Mutating a nanobody against an ArsR family transcriptional regulator

The target is an ArsR family transcriptional regulator from Desulfuromonadales, possibly just one domain of it: MLSYILASILILFHAGARNVLNGALPTKEARLLKALGHPVRLLIVSRLIEQECCVGTLWNRLGLNQAETSRHLALLRRVGAVETVRQGRNICYRVNSSVTRRLVSALQKSAD

The starting binder is a nanobody of 119 residues: QVKLQESGGGLVQPGGSLRLSCASSVPLASYYVTGWYRQAPGKQRELVAGISSDGSTNYADSVKGRFTISRDDAKNTVFLQMNSLTTEDTAVYYCNAKRFLYASIFEYWGQGTQVTVSS

The predicted pose of the binder on its target:
Amino acid sequence: MLSYILASILILFHAGARNVLNGALPTKEARLLKALGHPVRLLIVSRLIEQECCVGTLWNRLGLNQAETSRHLALLRRVGAVETVRQGRNICYRVNSSVTRRLVSALQKSAD
Amino acid sequence: QVKLQESGGGLVQPGGSLRLSCASSVPLASYYVTGWYRQAPGKQRELVAGISSDGSTNYADSVKGRFTISRDDAKNTVFLQMNSLTTEDTAVYYCNAKRFLYASIFEYWGQGTQVTVSS
């Protein structure tokens, strides 16, 4: 009885530990990676890591469509990759996520 | 090394047309976007038009319907057809191209070509 219960707990710990070690059901990390796995969103994040930027100038600096850029910013904010910073009447964005910064850094360091 | 060379600027009357060209020393497919910025005296440089590697285009509101960006990959050249010009279009026009490599943005500029709209 007791050893069977302990063995069952160990099996559940292996399955649960994998999920727990990557966060509760690794949905948070998976959503972040999915959001970064888009060319436009990766461009936006890479630019904001260099310097935070207000939405009114970001699309101009990237050479991208304004409405498209705003939609991608909303998606990035939803997953915690960027946060809004209010500067007067302007909405500006910055990357406050250390995971996001490390992921982008890893891509930059793979240049060889 | 990447080099961009503009041509086609000049003096034109209001309502007239000009076509700008930007020749690239490397294939246009190596850029994620190529396009044109302009800077009028005393103003900040602003995006006029861009064309992405997939052919999609982007225009500033002030030029929509009047300007057309296009590209010729065989000639490594990007064009800006400017119609119905007004004095507000007077500026130095700069060719610009951007690469995205290893999560880094690399930007290249031409030297600029003057466009003057004057009666």

The site spans several target helices and a loop. The binder's CDR3 lies against a largely nonpolar helical surface that includes Leu42, Leu43 and Leu107, while CDR1, CDR2 and the framework meet the stretch from target Trp59 to Asn65. Residues are numbered sequentially along each chain, not by an antibody scheme. All structures and binding effects here come from computation, and none has been measured.

The first round tries Y32M in CDR1. Tyr32 rests on the target's Leu43 and hydrogen-bonds to the backbone of its Leu62. Given Y32M, the model expects diminished binding. The variant cannot be placed reliably, but a likely cost is that methionine lacks both the ring and the hydroxyl. The starting design remains the running best.

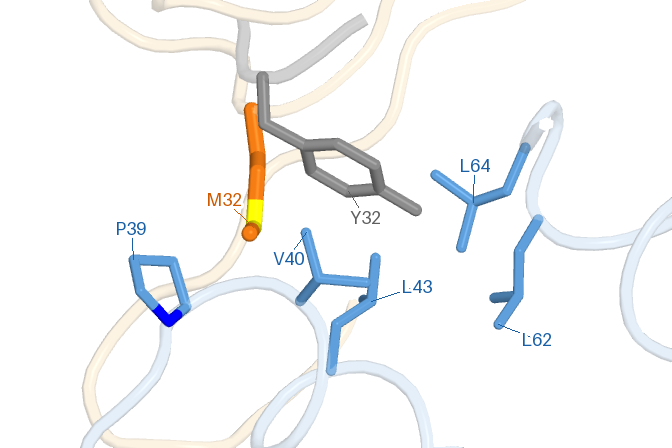
Y32M near target Leu43, Leu62 and Leu64, with the old side chain gray, the new one orange and target residues blue. The close-ups each come from a single predicted structure, whose polar contacts are dashed; a bond that most other predictions lack is treated as absent in the text.

Next comes A103G in CDR3. Ala103 touches target Leu107, and its backbone hydrogen-bonds to target Ser46 and Gln108. Relative to the running best, predicted binding is about unchanged. Glycine keeps the backbone bonds and gives up the Leu107 contact, suggesting that the methyl group adds little. Alanine stays.

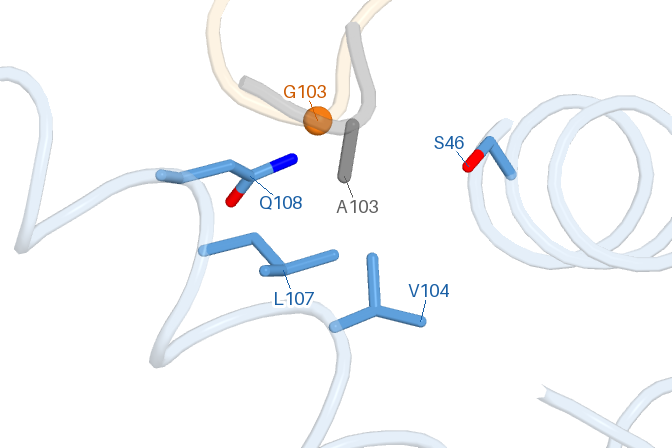
A103G beside target Ser46, Leu107 and Gln108.

K98D/Y102T changes CDR3 in two places. Lys98 lies against target Leu62, and Tyr102 covers target Gln108, Ser110 and Ala111. The model says the pair weakens the interface, so it is dropped. No dependable pose emerges. Both side chains become shorter and one reverses its charge, but their effects cannot be separated.

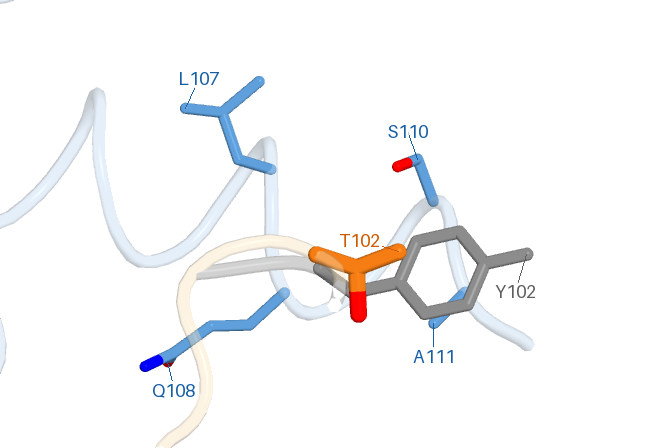
The Y102T mutation near target Gln108, Ser110 and Ala111.

The following round tries K98W/I105Q, replacing the lysine on target Leu62 and the isoleucine on target Leu43 and Arg47. Here the prediction is much lower affinity, and the pair is discarded. The binder's position is uncertain. A bulky indole might crowd Leu62, or a polar glutamine might suit Leu43 poorly.

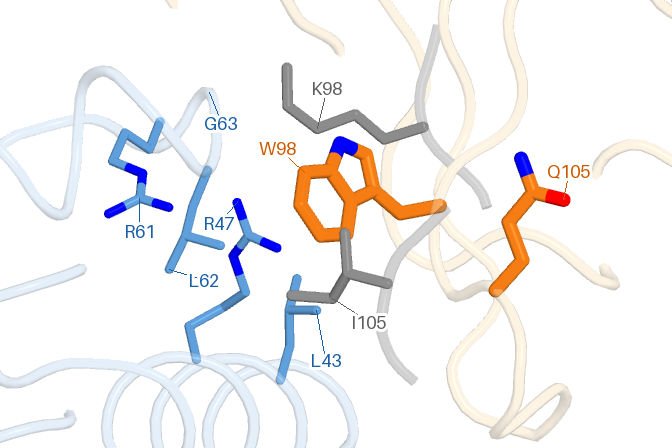
K98W/I105Q with target Leu43, Arg47 and Leu62.

V33L enlarges a CDR1 residue that only grazes target Leu62 and Gly63. Given V33L, the model expects weaker binding. Leucine does settle against Gly63, but binder Leu47 loses its contact there, and binder Tyr32 and Tyr37 lose their hydrogen bonds to the target backbone. The extra bulk probably nudges its neighbors out of place. Valine stays.

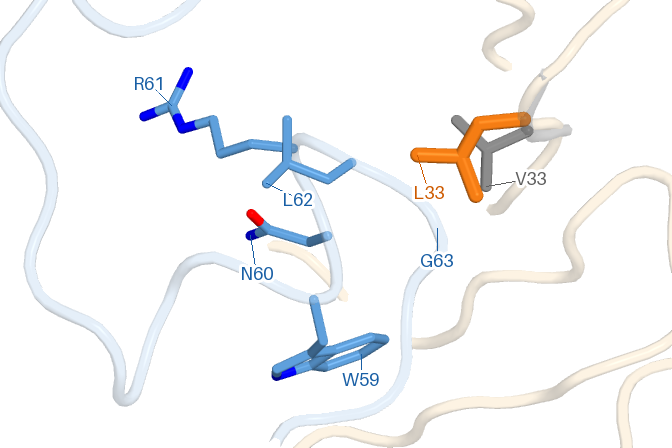
V33L near target Leu62 and Gly63, with the old binder laid onto the new pose.

Y32V/Y102W replaces the tyrosine that meets target Leu43 and Leu62 and the one over target Gln108, Ser110 and Ala111. Against the running best, predicted binding deteriorates sharply, and neither mutation is kept. There is no trustworthy structure to inspect. Losing the Tyr32 ring and hydroxyl fits the earlier Y32M result, though the tryptophan may contribute too.

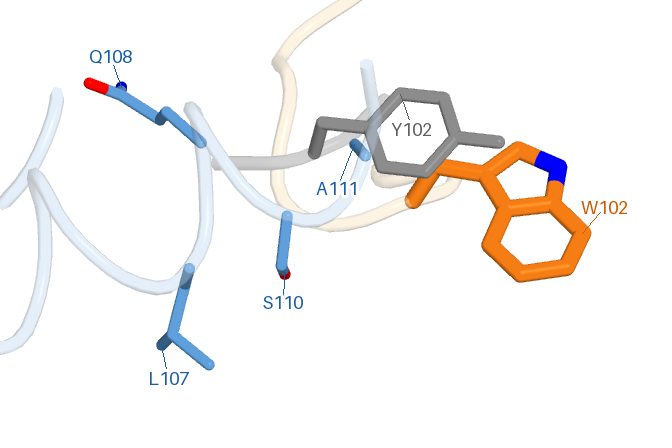
The Y102W mutation near target Gln108, Ser110 and Ala111.

Y102S/A103Y alters adjacent residues: Tyr102, on target Gln108, Ser110 and Ala111, and Ala103, which touches target Leu107 and bonds to Ser46 and Gln108. The model says this greatly strengthens the interface, and the variant becomes the running best. Ser102 only skims the surface, while Tyr103 spreads across Leu107, Gln108 and Ala111, keeping the backbone bond to Gln108 but not to Ser46. Binder Ile105 also gains a backbone hydrogen bond to target Glu50. The ring plausibly covers this helix better from its new position, although neither mutation is tested alone.

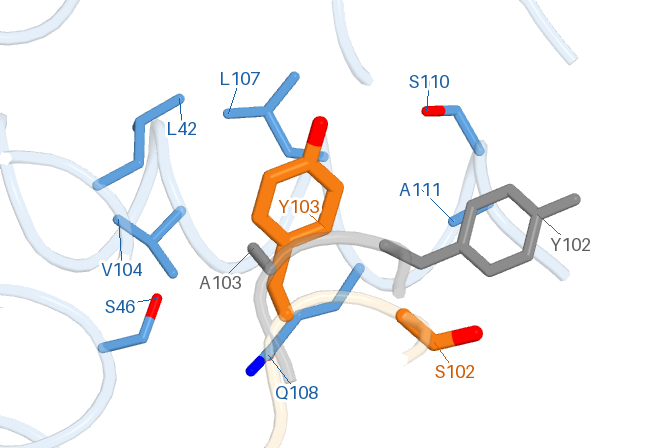
Y102S/A103Y with target Leu107, Gln108, Ser110 and Ala111.

Next is S104R, at a serine that makes only glancing contact with target Glu50 and Gln108. This mutation raises the predicted affinity and is carried forward. Arg104 lies along Gln108 and forms a salt bridge with target Asp112, while binder Ile105 adds contact with target Ser46. Arginine's length and positive charge probably let it use an acidic partner beyond serine's reach.

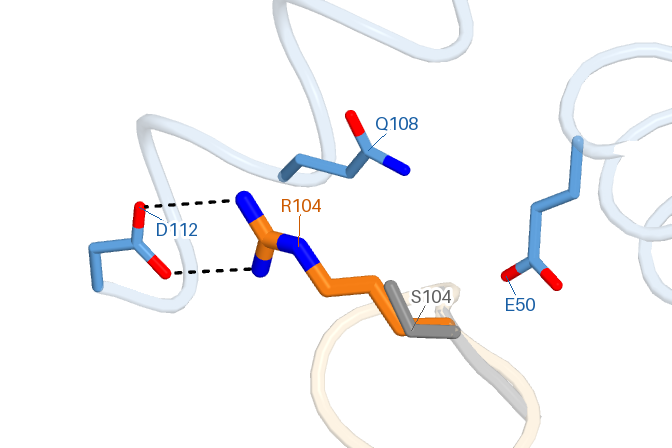
S104R with target Glu50, Gln108 and Asp112.

D54G/I105T pairs mutations in CDR2 and CDR3. Asp54 has no steady partner on the target, whereas Ile105 touches target Leu43, Ser46 and Arg47 and bonds through its backbone to Glu50. Given this pair, the model expects improved binding, and both join the running best. Thr105 gives up Leu43 and Ser46 but sits against Arg47 and Glu50, adding a side-chain hydrogen bond to Glu50. A small branched residue with a hydroxyl seems well suited to these charged neighbors. Gly54 makes no steady contact, but an indirect contribution cannot be excluded.

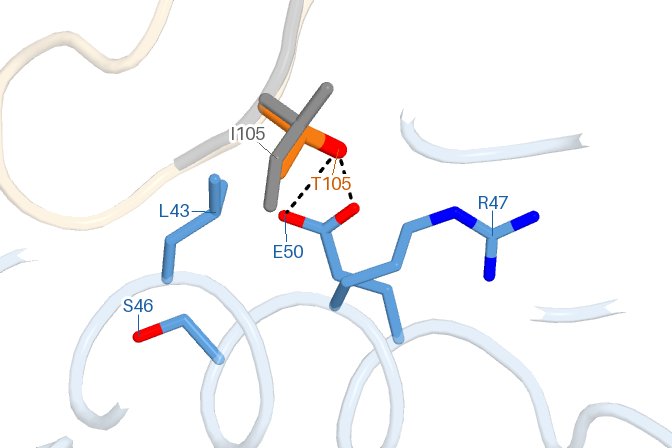
The I105T mutation with target Leu43, Ser46, Arg47 and Glu50.

F100L changes the CDR3 phenylalanine that nestles against target Leu42, Leu43 and Ser46. Relative to the running best, predicted binding falls steeply, so phenylalanine stays. Leu100 reaches only Leu43. Binder Tyr32 loses its hydrogen bond and binder Leu47 leaves target Trp59, although binder Lys98 picks up target Arg61. The broad ring apparently fills this patch and helps seat the rest of the binder.

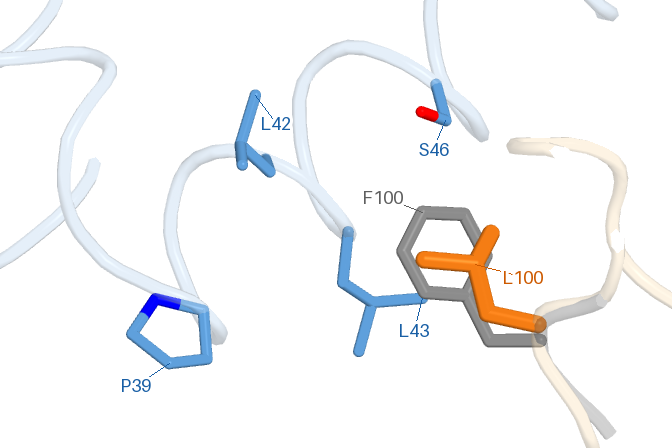
F100L beside target Leu42, Leu43 and Ser46.

Y103I/T105K replaces the ring on target Leu107, Gln108 and Ala111 and the threonine on target Arg47 and Glu50. The model says the interface becomes much weaker, and the pair is set aside. It yields no reliable pose. Less coverage of Leu107 and a new positive charge beside Arg47 are both possible causes.

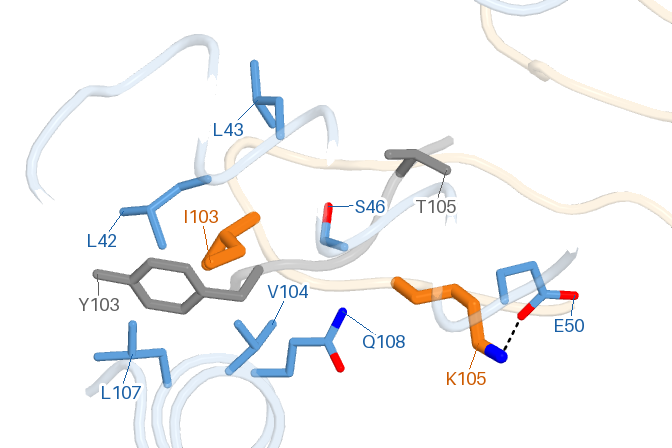
Y103I/T105K with target Glu50, Leu107 and Gln108.

F100I/R104Y exchanges the phenylalanine on target Leu42, Leu43 and Ser46 and the arginine paired with target Asp112. The expected effect is a large drop in affinity, and both are rejected. The binding geometry is unresolved, but isoleucine has no ring and tyrosine cannot form a salt bridge, so either could be responsible.

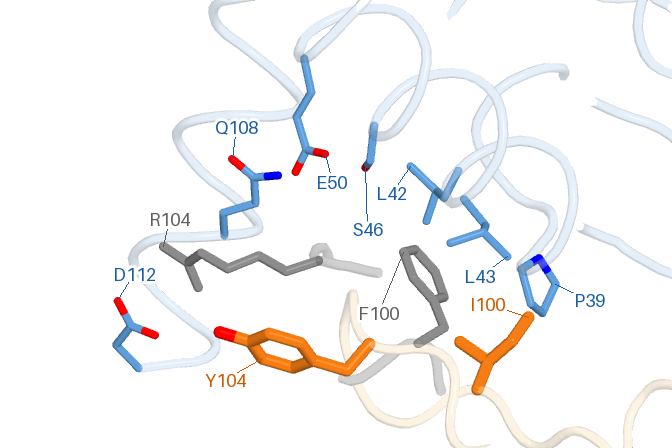
F100I/R104Y with target Leu42, Leu43, Gln108 and Asp112.

T105K is now tried alone, at the threonine that touches target Arg47 and hydrogen-bonds to Glu50. Given T105K, the model expects greatly diminished binding and finds no convincing placement. This mutation is thus enough for a large loss, leaving the effect of Y103I unknown. Lysine might seem a natural partner for Glu50, but it may be too long here or be repelled by Arg47. Threonine stays.

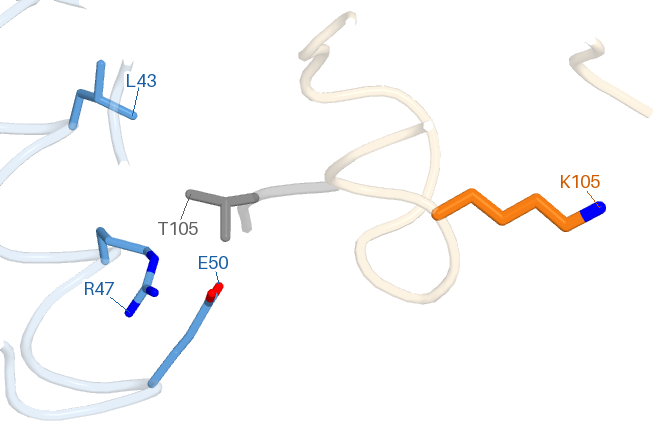
T105K near target Leu43, Arg47 and Glu50, with the variant laid onto the earlier design's pose.

K98Y puts a ring in place of the lysine lying against target Leu62. Compared with the running best, predicted binding deteriorates greatly, and lysine is retained. Tyr98 contacts target Arg61 instead, and binder Glu107 gains a salt bridge to that arginine. Binder Tyr32 now touches Leu62 but loses its hydrogen bond to it, and binder Leu47 leaves target Gly63. The new contacts seem not to repay the disturbance along this loop.

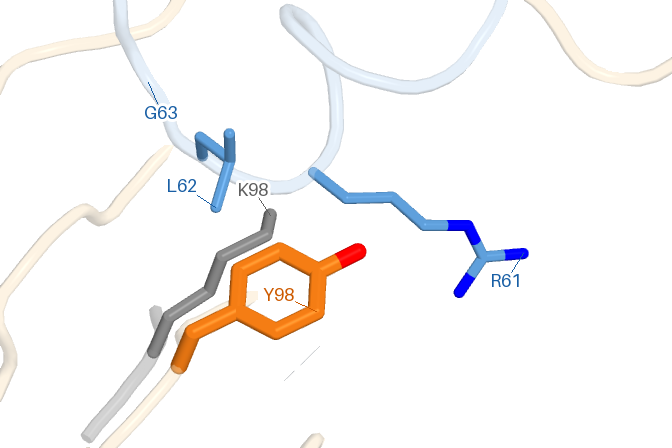
K98Y with target Arg61, Leu62 and Gly63.

R104L swaps the arginine that runs along target Gln108 to Asp112. The model says this weakens the interface considerably, so arginine stays. Leu104 touches target Glu50, and both earlier contacts are gone. A nonpolar side chain is probably a poor match for these acidic surroundings, which supports the value of the salt bridge.

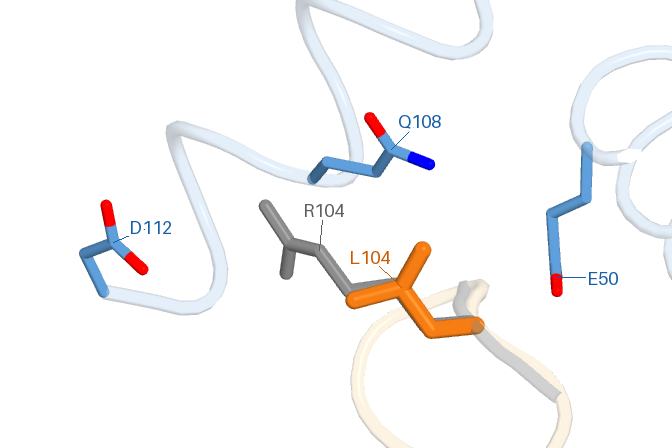
R104L with target Glu50, Gln108 and Asp112.

N58L/F100K affects both parts of the site. Asn58 in CDR2 hydrogen-bonds to the backbone of target Leu64 and touches Asn65, while Phe100 sits on target Leu42, Leu43 and Ser46. The pair lowers predicted affinity sharply and is not kept. No pose is credible, and the causes cannot be separated: leucine's side chain cannot hydrogen-bond, and lysine brings charge to a greasy patch.

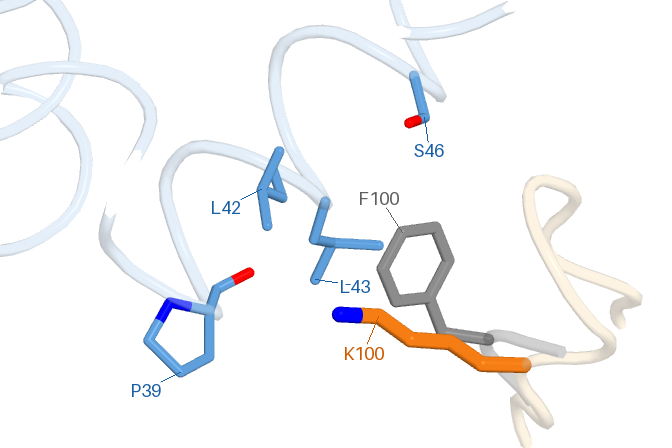
The F100K mutation near target Leu42, Leu43 and Ser46, with the variant laid onto the earlier design's pose.

F100E puts an acidic residue where the ring meets target Leu42, Leu43 and Ser46. Given F100E, the model expects far weaker binding and cannot settle on a pose. Burying a carboxylate against leucines would strip away its water without supplying a countercharge, likely adding to the cost of losing the ring. The running best is unchanged.

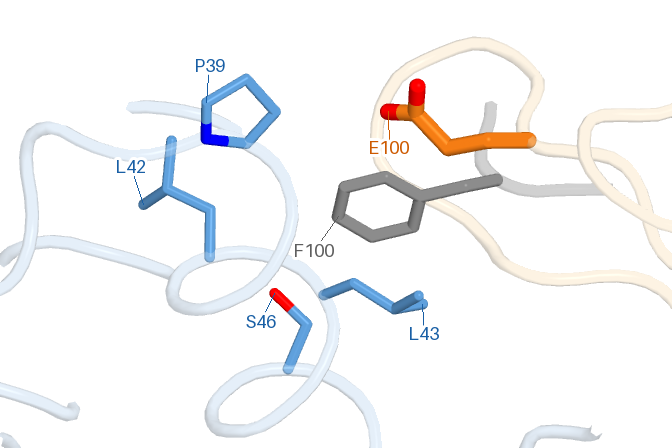
F100E near target Leu42, Leu43 and Ser46, with the variant laid onto the earlier design's pose.

V33T/R104D changes the valine, which by now rests on target Gly63, and the arginine on target Gln108 and Asp112. Relative to the running best, predicted binding drops heavily, and the pair is discarded. The complex is too uncertain to read. Aspartate would plausibly be repelled by Asp112, but the threonine's share is unknown.

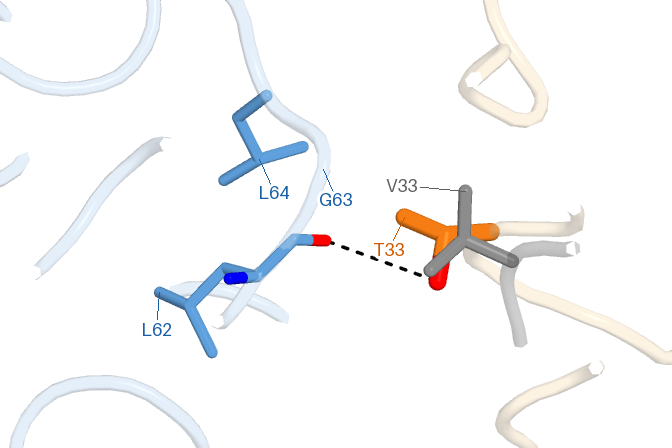
The V33T mutation near target Leu62, Gly63 and Leu64.

F100M puts a flexible nonpolar chain in place of the ring on target Leu42, Leu43 and Ser46. The model says the interface is greatly weakened, so phenylalanine stays. Met100 keeps only Leu43. Binder Tyr32 loses its hydrogen bond and binder Leu47 leaves target Trp59 and Gly63, though binder Thr57 gains a backbone bond to target Asn65. As with leucine, hydrophobicity without the ring's shape appears insufficient.

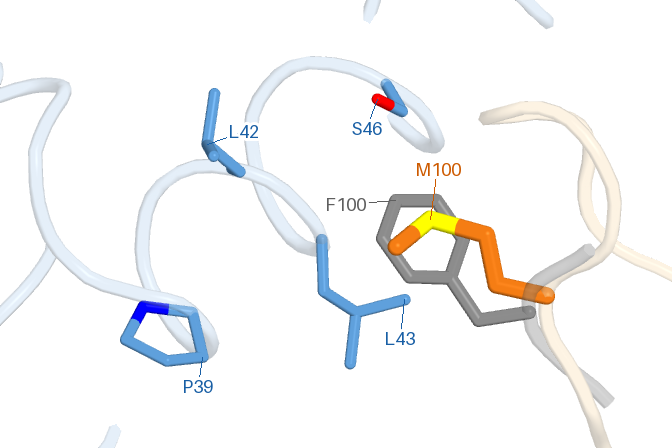
F100M beside target Leu42, Leu43 and Ser46.

The best design overall carries D54G/Y102S/A103Y/S104R/I105T. It is predicted to bind far better than the start, with a confidently modelled interface, and its sequence is: QVKLQESGGGLVQPGGSLRLSCASSVPLASYYVTGWYRQAPGKQRELVAGISSGGSTNYADSVKGRFTISRDDAKNTVFLQMNSLTTEDTAVYYCNAKRFLSYRTFEYWGQGTQVTVSS

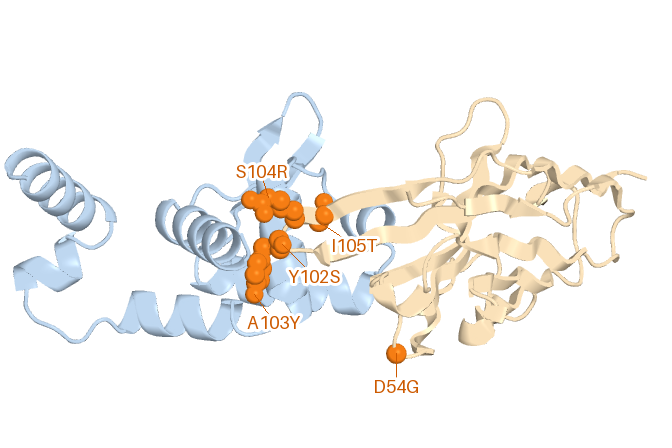
The whole final complex, with the target pale blue, the binder pale orange and the side chains that differ from the start as orange spheres.

On the target's helices, the predictions favor a CDR3 that matches each patch in turn. Phenylalanine at binder position 100 covers target Leu42, Leu43 and Ser46, and no replacement tried comes close. Tyrosine at 103, together with a small serine at 102, suits target Leu107, Gln108 and Ala111. Position 104 favors arginine, long and positive enough to reach target Asp112. Position 105 favors a compact branched residue beside target Arg47 and Glu50, with threonine, tested alongside Gly54, in the best design.

Along the target's Trp59 to Asn65 stretch, the predictions favor keeping the original fit. Binder Tyr32, Tyr37 and Asn58 hydrogen-bond to the target backbone, while binder Val33, Leu47 and Lys98 supply close packing. The changes to avoid are losing the ring at 32 or 100, adding bulk at 33 or 98, removing the positive charge at 104 and placing lysine at 105. A new contact is a poor trade in these predictions when it costs the hydrogen bond between binder Tyr32 and target Leu62.